# Notebook: reshaping an antibody Fv against the CASTOR ACT domain-containing protein

The target was the CASTOR ACT domain-containing protein from Actinomycetes, possibly one domain of it.

Target sequence: MPREYSVTITPQILRVLPGRHAIVAGRPSQGDEVAAFVDAPDDPTTVREARAGEETWRAISSHGSAHGLETAGMTASLLVPLAAADVGVFVTSTSRADLVHVAEAQLDLAVTALTEAGHVVER

Starting antibody Fv, heavy chain then light chain: VH: EVQLVQSGPELKKPGASVKVSCKASGYNSTIHRVNWVRQAPGQGLEWMGWINAYINQLTYADDFKGRFVFSLDTSVSTAYLQISSLKAEDTAVYYCERIAEYSNWGQGTLVTVSS VL: DIQVTQSPSSLSASVGDRVTITCITSTDVGKMLNWYQQKPGKVPKLLISGAYILQPGVPSRFSGSGSGTDFTLTISSLQPEDVATYYCLQFFTPESTFGQGTKVEIK

Computed backbone of the complex, before any changes:
């Protein structure tokens, strides 16, 4: 029988942030409104304000949680329900929170999956 | 809008079994997480437990471990509560609550257990 | 086991009064506390999630506050349709717990 893993969901207060972003390969350009930059060695990636015609991503923040970052399973508590709902993600973290981007077309599905998992999502 | 419709009232004798159904309907009415809540006559709400298909979790409150079994058939959008070896103290209204972005409640199912 | 105690058990107030209901948990539950309303003869309804987040369609006279172990539901100006029993529910642990309820009546 295949080995199964389970994750205890730690409920969190999540907030859908207002920004509309694009996730693009490369370093930021002059004039970009940058939300995040990952300076990965062979794959730098920029999160910036989306332009007309680009696929738009929305950020969901865990900063509303009452628990500290040292609590085990906080990121997995977000990612497991999103993966179970087949929601694609781009994951970053700040010193105090996770910042999970989902495609705008999947935002309602993502919010539903997170609330069904036991989180509270503030739009 | 999602609506939850529960099965009708049940009158049972001690020792019998009952199965309460809770069917979700409406546009985009998926059912993956269901809380079960009991309210005995004249009493407050008791959280019985939940079933969550997203995370393969099934949790019963201590007082409901044993004779109470939750199940979920996603193919027909229906949650079930089965109570075996019924006792008079099981007389109550049983509610299902579907939790998604919004909370929806079934109309309740009165289960009466009397000799 | 997390114990959840509401106070008062019942209250009677006049239309227009400010009403405050308190919920105290035996352990820190962060903001993982919901408020429910059950009007006489009706099914329960979620009013506030996550201690402070007002649900759609709930009048703005309802508000919630608190964190940790002490939580408050406030009705800023009591209306006749607010006659109900109010319950808090902690959901910090996988096993959730309702408070015993607070019955609100009009004088």
């Amino acid at each position: 029988m295949p080995r199964e893993y389970s994750v205890t969901i730690t409920p969190q207060i999540l907030r859908v942030l207002p920004g509309r972003h694009a996730i693009v390969a490369g370093r930021p350009s002059q004039g970009d409104e940058v939300a995040a930059f990952v300076d990965a060695p062979d794959d730098p990636t920029t999160v910036r304000e989306a332009r007309a015609g680009e696929e738009t991503w929305r950020a969901i923040s865990s900063h509303g949680s009452a628990h500290g970052l040292e609590t085990a399973g906080m990121t997995a508590s977000l990612l497991v329900p999103l993966a179970a709902a087949d929601v694609g993600v781009f994951v970053t973290s700040t010193s105090r929170a996770d910042l999970v981007h989902v495609a705008e077309a999947q935002l309602d599905l993502a919010v539903t999956a997170l609330t069904e998992a036991g989180h509270v999502v503030e739009r | 809008e999602v609506q939850l419709v529960q099965s009708g009232p049940e009158l049972k004798k001690p020792g019998a079994s009952v199965k309460v159904s809770c069917k979700a309907s409406g546009y985009n009415s998926t059912i993956h997480r269901v809380n079960w809540v009991r309210q005995a006559p004249g009493q407050g709400l008791e959280w019985m437990g939940w079933i969550n298909a997203y995370i393969n979790q099934l949790t019963y409150a201590d007082d409901f471990k044993g004779r109470f079994v939750f199940s979920l058939d996603t193919s027909v959008s229906t949650a079930y509560l089965q109570i075996s070896s019924l006792k008079a103290e099981d007389t109550a209204v049983y509610y299902c609550e579907r939790i998604a972005e919004y909370s929806n409640w079934g109309q309740g199912t009165l289960v009466t257990v009397s000799s | 086991d997390i114990q959840v105690t509401q106070s008062p058990s019942s209250l009677s107030a006049s239309v227009g009064d400010r009403v405050t209901i308190t919920c105290i948990t035996s352990t820190d539950v962060g903001k993982m506390l919901n408020w429910y309303q059950q009007k006489p003869g009706k099914v329960p309804k979620l009013l506030i999630s996550g201690a402070y987040i007002l649900q759609p369609g709930v009048p703005s006279r309802f508000s919630g506050s608190g964190s940790g172990t002490d939580f408050t539901l406030t009705i800023s100006s009591l209306q006749p349709e607010d006659v109900a029993t109010y319950y808090c529910l902690q959901f910090f642990t996988p096993e959730s717990t309702f408070g015993q309820g607070t019955k609100v009546e009009i004088k």

Nothing here was measured in a laboratory: the structures were computed, and each effect was called from how a structure prediction model rated the interface. Residues are numbered sequentially along each chain.

## Heavy-chain N52D

The starting design was the first incumbent, and its heavy-chain N52, in CDR-H2, was swapped to D. Relative to the incumbent, N52D was predicted to bind far worse. N52 had used its side chain to hydrogen-bond the backbone of target E116, a helix residue. With D52, the model could no longer place the antibody on the target with any confidence. N and D are close in size, so the likely problem was the added negative charge beside acidic E116. The starting design stayed the incumbent.

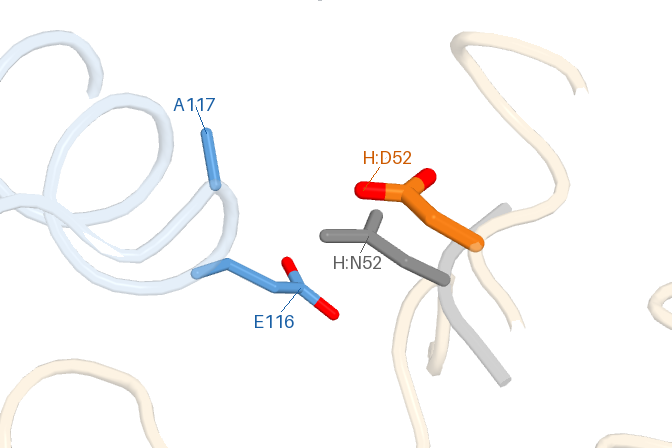
Close-up of heavy-chain N52D, with the old side chain in gray, the new one in orange and target residues E116 and A117 in blue. Each close-up shows one of several predicted models, with close polar atoms joined by dashes; some don't hold up in repeat predictions, and the text doesn't count them.

## Heavy-chain N52Y and I55M

Two CDR-H2 swaps were made together: N52Y and I55M. The interaction made by this double mutant was predicted to gain strength over the incumbent. Y52 gave up N52's hydrogen bond to the E116 backbone and lay against E116 and A117 instead. At position 55, the contact moved from target I9, in a loop, to V80, in a helix. Nearby, the R33 side chain gained a hydrogen bond to the A117 backbone, while Q57 gained one to the V7 backbone and a contact with T8. The larger Y52 may have covered more of the helix, but the two swaps were not separated. This mutant became the incumbent.

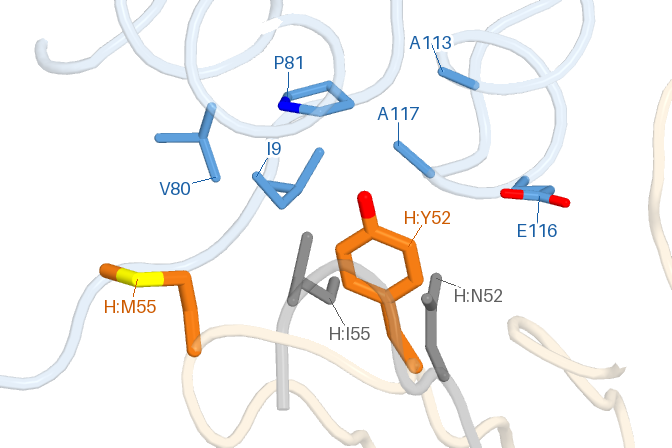
Close-up of heavy-chain N52Y and I55M, with target residues I9, V80, P81, A113, E116 and A117.

## Light-chain K31W and G50F

In the light chain, K31 in CDR-L1 was swapped to W and G50 in CDR-L2 to F. Think of the pair as a large predicted downgrade to binding. In the incumbent, K31 had only marginal contact with target I13, and G50 only marginal contact with I13 and V120. Afterwards neither new side chain had a trustworthy position, because the predicted complex itself was uncertain. Two bulky aromatics may have been too much for this edge of the interface, though the result did not show which one mattered. The incumbent was kept.

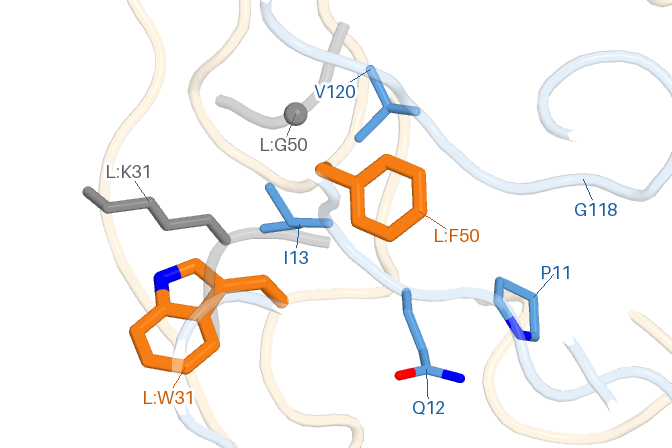
Close-up of light-chain K31W and G50F, with target residues P11, Q12, I13, G118 and V120.

## Heavy-chain Y52F and Y54D

Two CDR-H2 tyrosines were changed: Y52F and Y54D. Benchmarked against the incumbent, the mutant ranked lower for predicted binding. F52 kept the contacts of Y52 with target E116 and A117. Y54 had rested on A84, whereas D54 put a negative charge close to E116. H32 lost its hydrogen bond to E116, and Q57 lost both its contact with T8 and its hydrogen bond to the I9 backbone. Repulsion between D54 and E116 is a plausible cause, but the shared test left some doubt about Y52F. The incumbent stood.

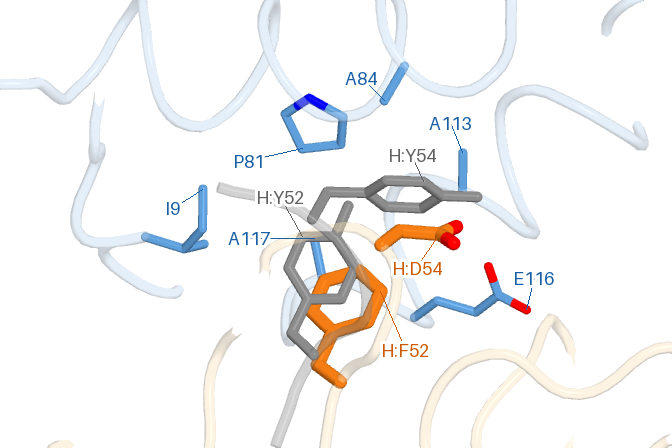
Close-up of heavy-chain Y52F and Y54D, with target residues I9, P81, A84, A113, E116 and A117.

## Heavy-chain Y52T

Y52 was next swapped alone, to T. Relative to the incumbent, Y52T was predicted to bind worse. Y52 had covered both E116 and A117 on the target helix; T52 reached only E116. The R33 hydrogen bond to the A117 backbone disappeared, as did the Q57 hydrogen bond to the V7 backbone and its contact with I9. The smaller side chain probably left part of the helix uncovered. Y52 remained in the incumbent.

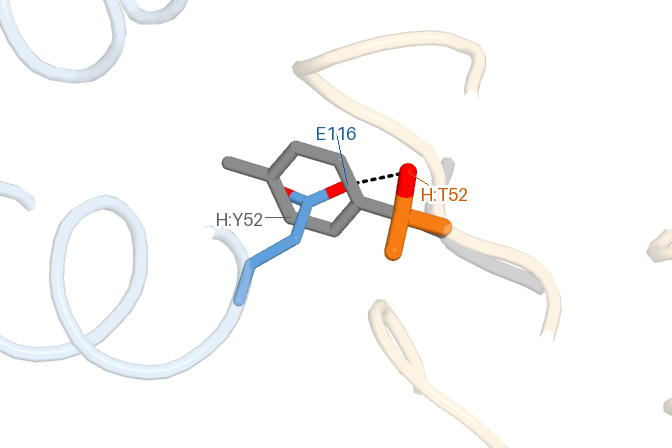
Close-up of heavy-chain Y52T beside target residue E116, with the old binder laid onto the new pose.

## Heavy-chain Y52N and I99R

Y52N restored the starting residue in CDR-H2, and I99R changed CDR-H3. The interaction made by this mutant was predicted to lose strength against the incumbent. N52 recovered its side-chain hydrogen bond to the E116 backbone but gave up the broader contact with E116 and A117. I99 had lain against T115; R99 made only slight contact with T115 and E116. There were gains: an R98 salt bridge with E116, an A100 contact with E116 and a backbone hydrogen bond from E101 to T115. Against them stood the loss of the R33 hydrogen bond to A117 and of Q57's links to V7 and T8. Losing the aromatic cover may have outweighed the new polar contacts, but two swaps were involved. The incumbent was unchanged.

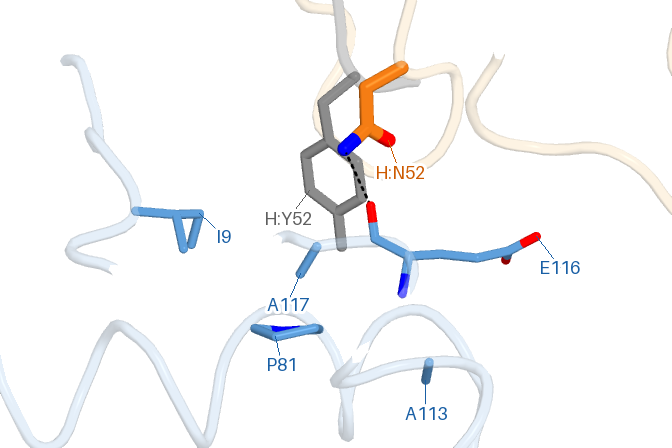
Close-up of heavy-chain Y52N, with target residues I9, P81, A113, E116 and A117.

## Heavy-chain Y52N and light-chain F92N

Heavy-chain Y52N was then paired with F92N in light-chain CDR-L3. Think of the pair as a predicted downgrade to binding. N52 again bonded to the E116 backbone in place of wider contact with the helix. F92 had touched target A66 and H67 and made a backbone hydrogen bond to H67; N92 only grazed P11. A100 and E101 gained backbone hydrogen bonds to T115, while R33 and Q57 lost the same contacts as in the previous mutant. Both swaps replaced an aromatic with a smaller polar residue, which may have cost contact on two sides. The incumbent was retained.

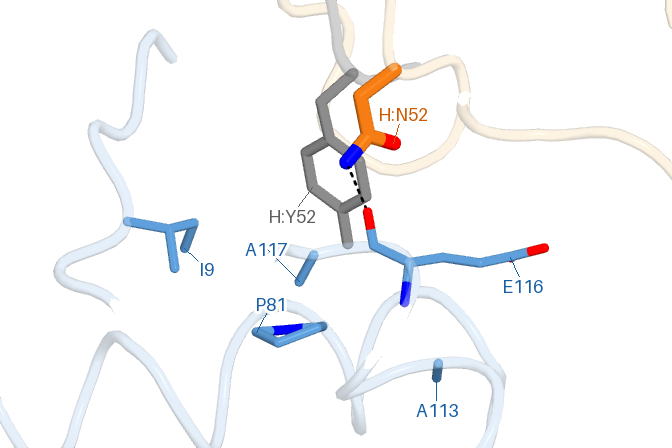
Close-up of heavy-chain Y52N in this second pairing, with target residues I9, P81, A113, E116 and A117.

## Light-chain G50R

Light-chain G50, in CDR-L2, was swapped alone to R. Benchmarked against the incumbent, G50R ranked far lower for predicted binding. G50 had been only marginally in contact with target I13 and V120. With R50, no reliable placement of the antibody emerged. Glycine has no side chain, so the long arginine may simply not have fitted where the chains met. G50 stayed.

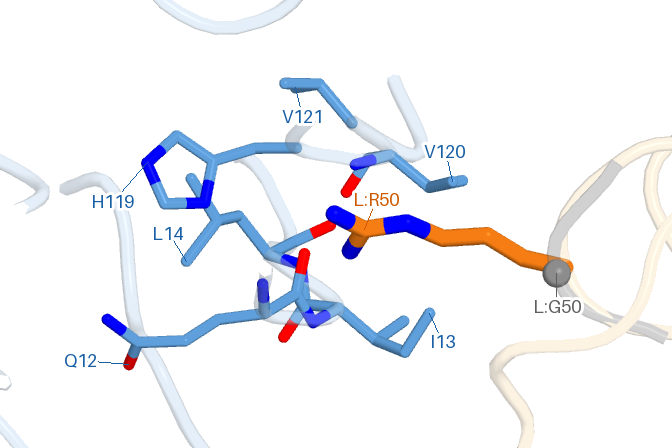
Close-up of light-chain G50R laid onto the earlier design's pose, with target residues Q12, I13, L14, H119, V120 and V121.

## Heavy-chain Y52S, Q57K, I99L and E101D

Four heavy-chain swaps were combined: Y52S and Q57K in CDR-H2, I99L and E101D in CDR-H3. Relative to the incumbent, this mutant was predicted to bind far worse. Y52 had covered E116 and A117. Q57 had hydrogen-bonded the V7 and I9 backbones and touched T8 and I9. I99 had met T115, and E101 had touched T112 and formed a salt bridge with target R123. None of the replacements had a dependable position. Smaller S52 may have contributed, but blame could not be divided among four swaps. The incumbent was kept.

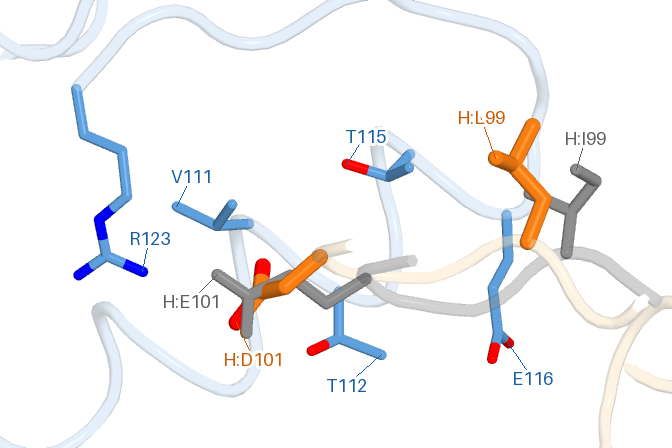
Close-up of heavy-chain I99L and E101D, with target residues V111, T112, T115, E116 and R123.

## Light-chain S49M

S49, a light-chain framework residue beside CDR-L2, was swapped to M. The interaction made by S49M was predicted to lose strength against the incumbent. Both S49 and M49 lay against target V120, in a strand, so the listed contacts did not explain the result. S49 was retained.

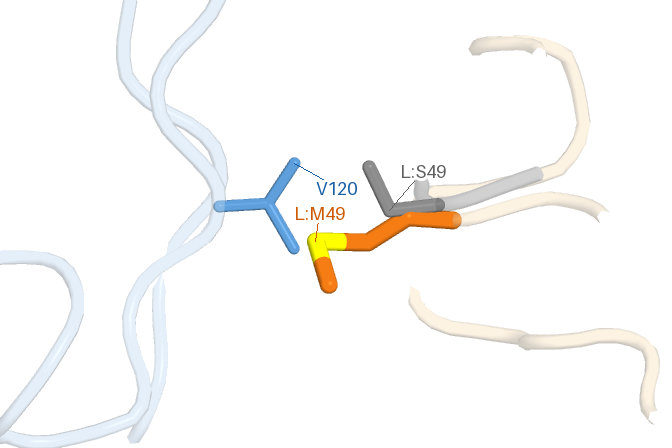
Close-up of light-chain S49M beside target residue V120.

## Light-chain G30R

G30, in light-chain CDR-L1, was swapped to R. Think of G30R as a predicted upgrade to binding. The residue itself did little: slight contact with target A66 became slight contact with S65. Elsewhere, heavy-chain A100 and E101 gained backbone hydrogen bonds to T115, while heavy-chain Q57 lost I9, heavy-chain I99 lost T115 and light-chain F92 lost A66. These mixed changes did not clearly explain the gain. G30R was carried forward in the new incumbent.

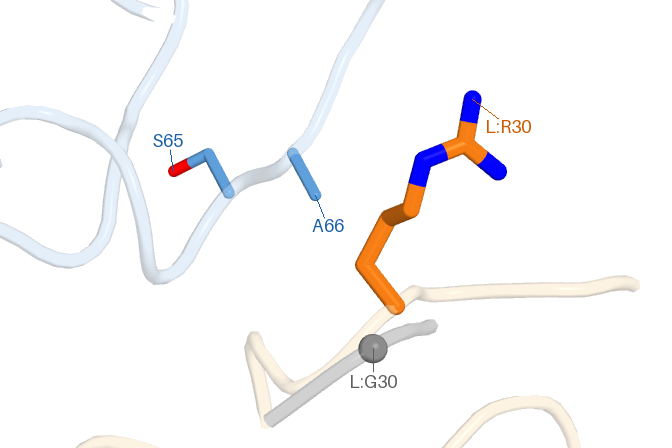
Close-up of light-chain G30R, with target residues S65 and A66.

## Heavy-chain R98Y and I99H, light-chain Q55R and F92Q

Four swaps were made together: R98Y and I99H in heavy-chain CDR-H3, Q55R in light-chain CDR-L2 and F92Q in CDR-L3. Benchmarked against the incumbent, this mutant ranked higher for predicted binding. R98 had no steady target contact, whereas Y98 hydrogen-bonded and lay against E116. H99 and Q92 kept only the slight contacts of their predecessors, and light-chain position 55 stayed clear of the target. H32 gained a backbone hydrogen bond to E116, light-chain R30 now bonded to the P11 backbone, and light-chain K31 reached I13. A100 lost its bond to T115, and light-chain Y52 lost E122. Y98, both aromatic and polar, was the clearest local change, but its share was not isolated. All four swaps entered the new incumbent.

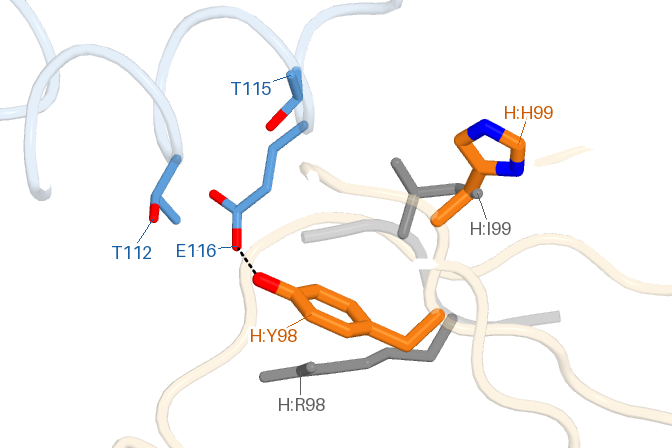
Close-up of heavy-chain R98Y and I99H, with target residues T112, T115 and E116.

## Heavy-chain E101V and light-chain Y52R

E101V in heavy-chain CDR-H3 was combined with Y52R in light-chain CDR-L2. Relative to the incumbent, the pair was predicted to bind worse. E101 had touched V111, made a backbone hydrogen bond to T115 and formed a salt bridge with R123; V101 held no steady contact. Light-chain R52 did gain a salt bridge with E122, and H99 gained T115, but light-chain K31 lost I13. Uncharged valine could not pair with R123, a likely cost, though the swaps were not separated. The incumbent stood.

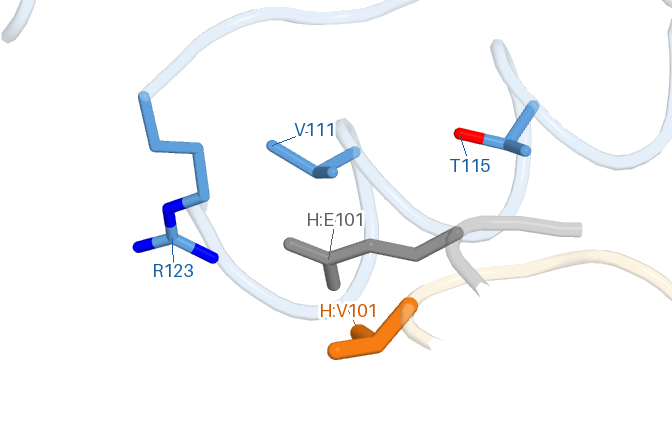
Close-up of heavy-chain E101V, with target residues V111, T115 and R123.

## Heavy-chain M55T, H99L and E101N, light-chain R30G

Three heavy-chain swaps, M55T, H99L and E101N, were joined by light-chain R30G. The interaction made by this mutant was predicted to lose strength against the incumbent. M55 had met V7, I9 and V80; T55 no longer reached V80. L99 gained T115, but N101 kept only slight contact with T112, losing the R123 salt bridge. G30 lost the bond to P11. H32 and R33 also lost hydrogen bonds to E116, and light-chain K31 lost I13, despite new contacts from heavy-chain Y52 to I9 and light-chain Y52 to E122. Lost charge pairing and lost greasy contact may both have mattered. The incumbent remained.

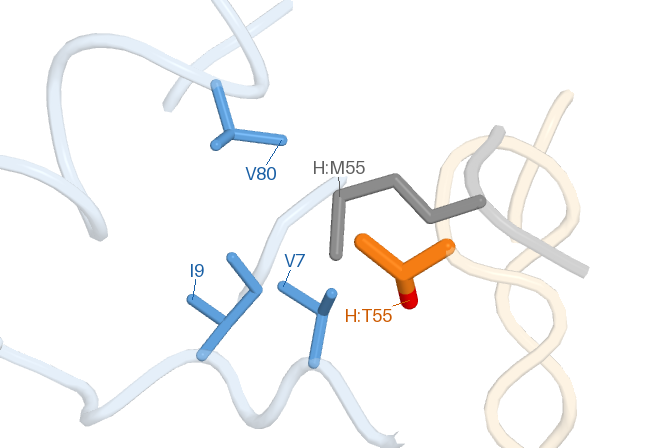
Close-up of heavy-chain M55T, with target residues V7, I9 and V80.

## Light-chain G50F

Light-chain G50 was swapped to F, this time alone. Think of G50F as a predicted downgrade to binding. G50 had sat lightly near I13 and V120. In the mutant the antibody adopted a different pose, with F50 against P81, A84, A113, E116 and A117. The bulky ring may not have suited the original arrangement. G50 was kept.

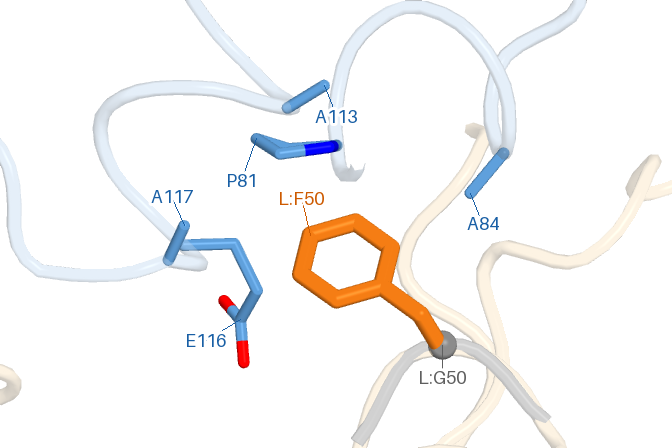
Close-up of light-chain G50F, with the old binder laid onto the new pose and target residues P81, A84, A113, E116 and A117.

## Light-chain I53P

I53, in light-chain CDR-L2, was swapped to P. Benchmarked against the incumbent, I53P ranked lower for predicted binding. Both residues lay against target E122, so the contacts left the drop unexplained. I53 stayed.

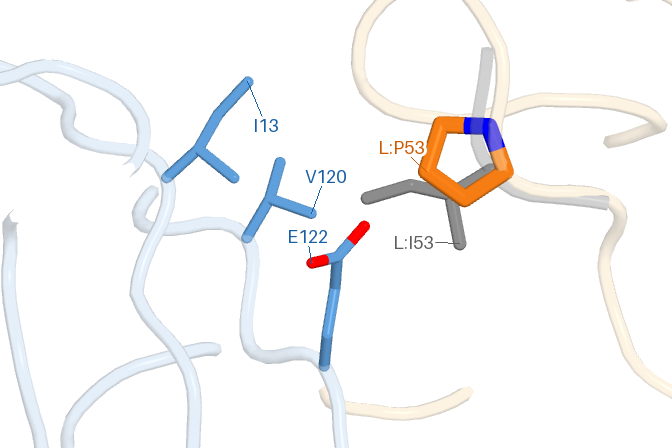
Close-up of light-chain I53P, with target residues I13, V120 and E122.

## The overall best

The best design was the incumbent that first carried heavy-chain R98Y. It combined heavy-chain N52Y, I55M, R98Y and I99H with light-chain G30R, Q55R and F92Q, and was predicted to bind far better than the starting antibody.

Final antibody Fv, heavy chain then light chain: VH: EVQLVQSGPELKKPGASVKVSCKASGYNSTIHRVNWVRQAPGQGLEWMGWIYAYMNQLTYADDFKGRFVFSLDTSVSTAYLQISSLKAEDTAVYYCEYHAEYSNWGQGTLVTVSS VL: DIQVTQSPSSLSASVGDRVTITCITSTDVRKMLNWYQQKPGKVPKLLISGAYILRPGVPSRFSGSGSGTDFTLTISSLQPEDVATYYCLQFQTPESTFGQGTKVEIK

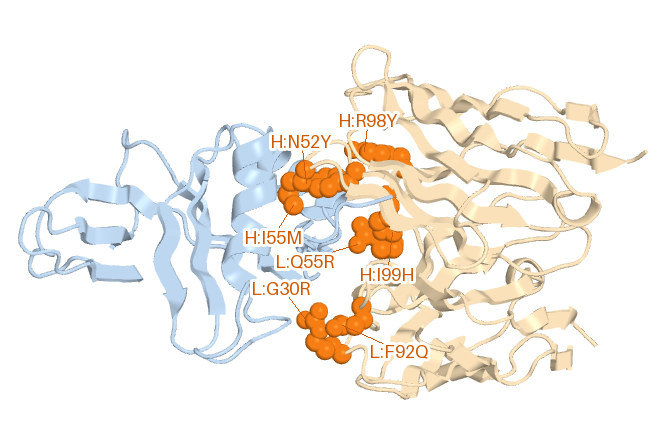
The whole final complex, with the target in pale blue, the binder in pale orange and the side chains that differ from the start shown as orange spheres.

## What this target wants from a binder

The predictions favor a heavy chain built around target E116. H32, R33, Y52 and Y98 all meet it through polar or aromatic contacts. Acids nearby look risky: N52D fell sharply alone, and Y54D fell alongside Y52F. At heavy-chain position 52, tyrosine is favored; T was worse alone, while N and S were worse only in combinations. F remains unresolved.

At position 55, a greasy side chain suits V7, I9 and V80, although M's benefit and T's cost were never isolated. Q57 is worth keeping for its bond to the V7 backbone. E101 pairs with R123, and mutants with V, N or D there all did worse, always with other swaps present.

On the light chain, the predictions favor keeping G50, since both F and R were worse alone. They also favor R30, S49 and I53, though contacts explain little of those single-swap results. M32 and F91 supply greasy contact around P11, I13 and V120, but neither was varied. Y98 is a promising partner for E116, with its individual contribution still open.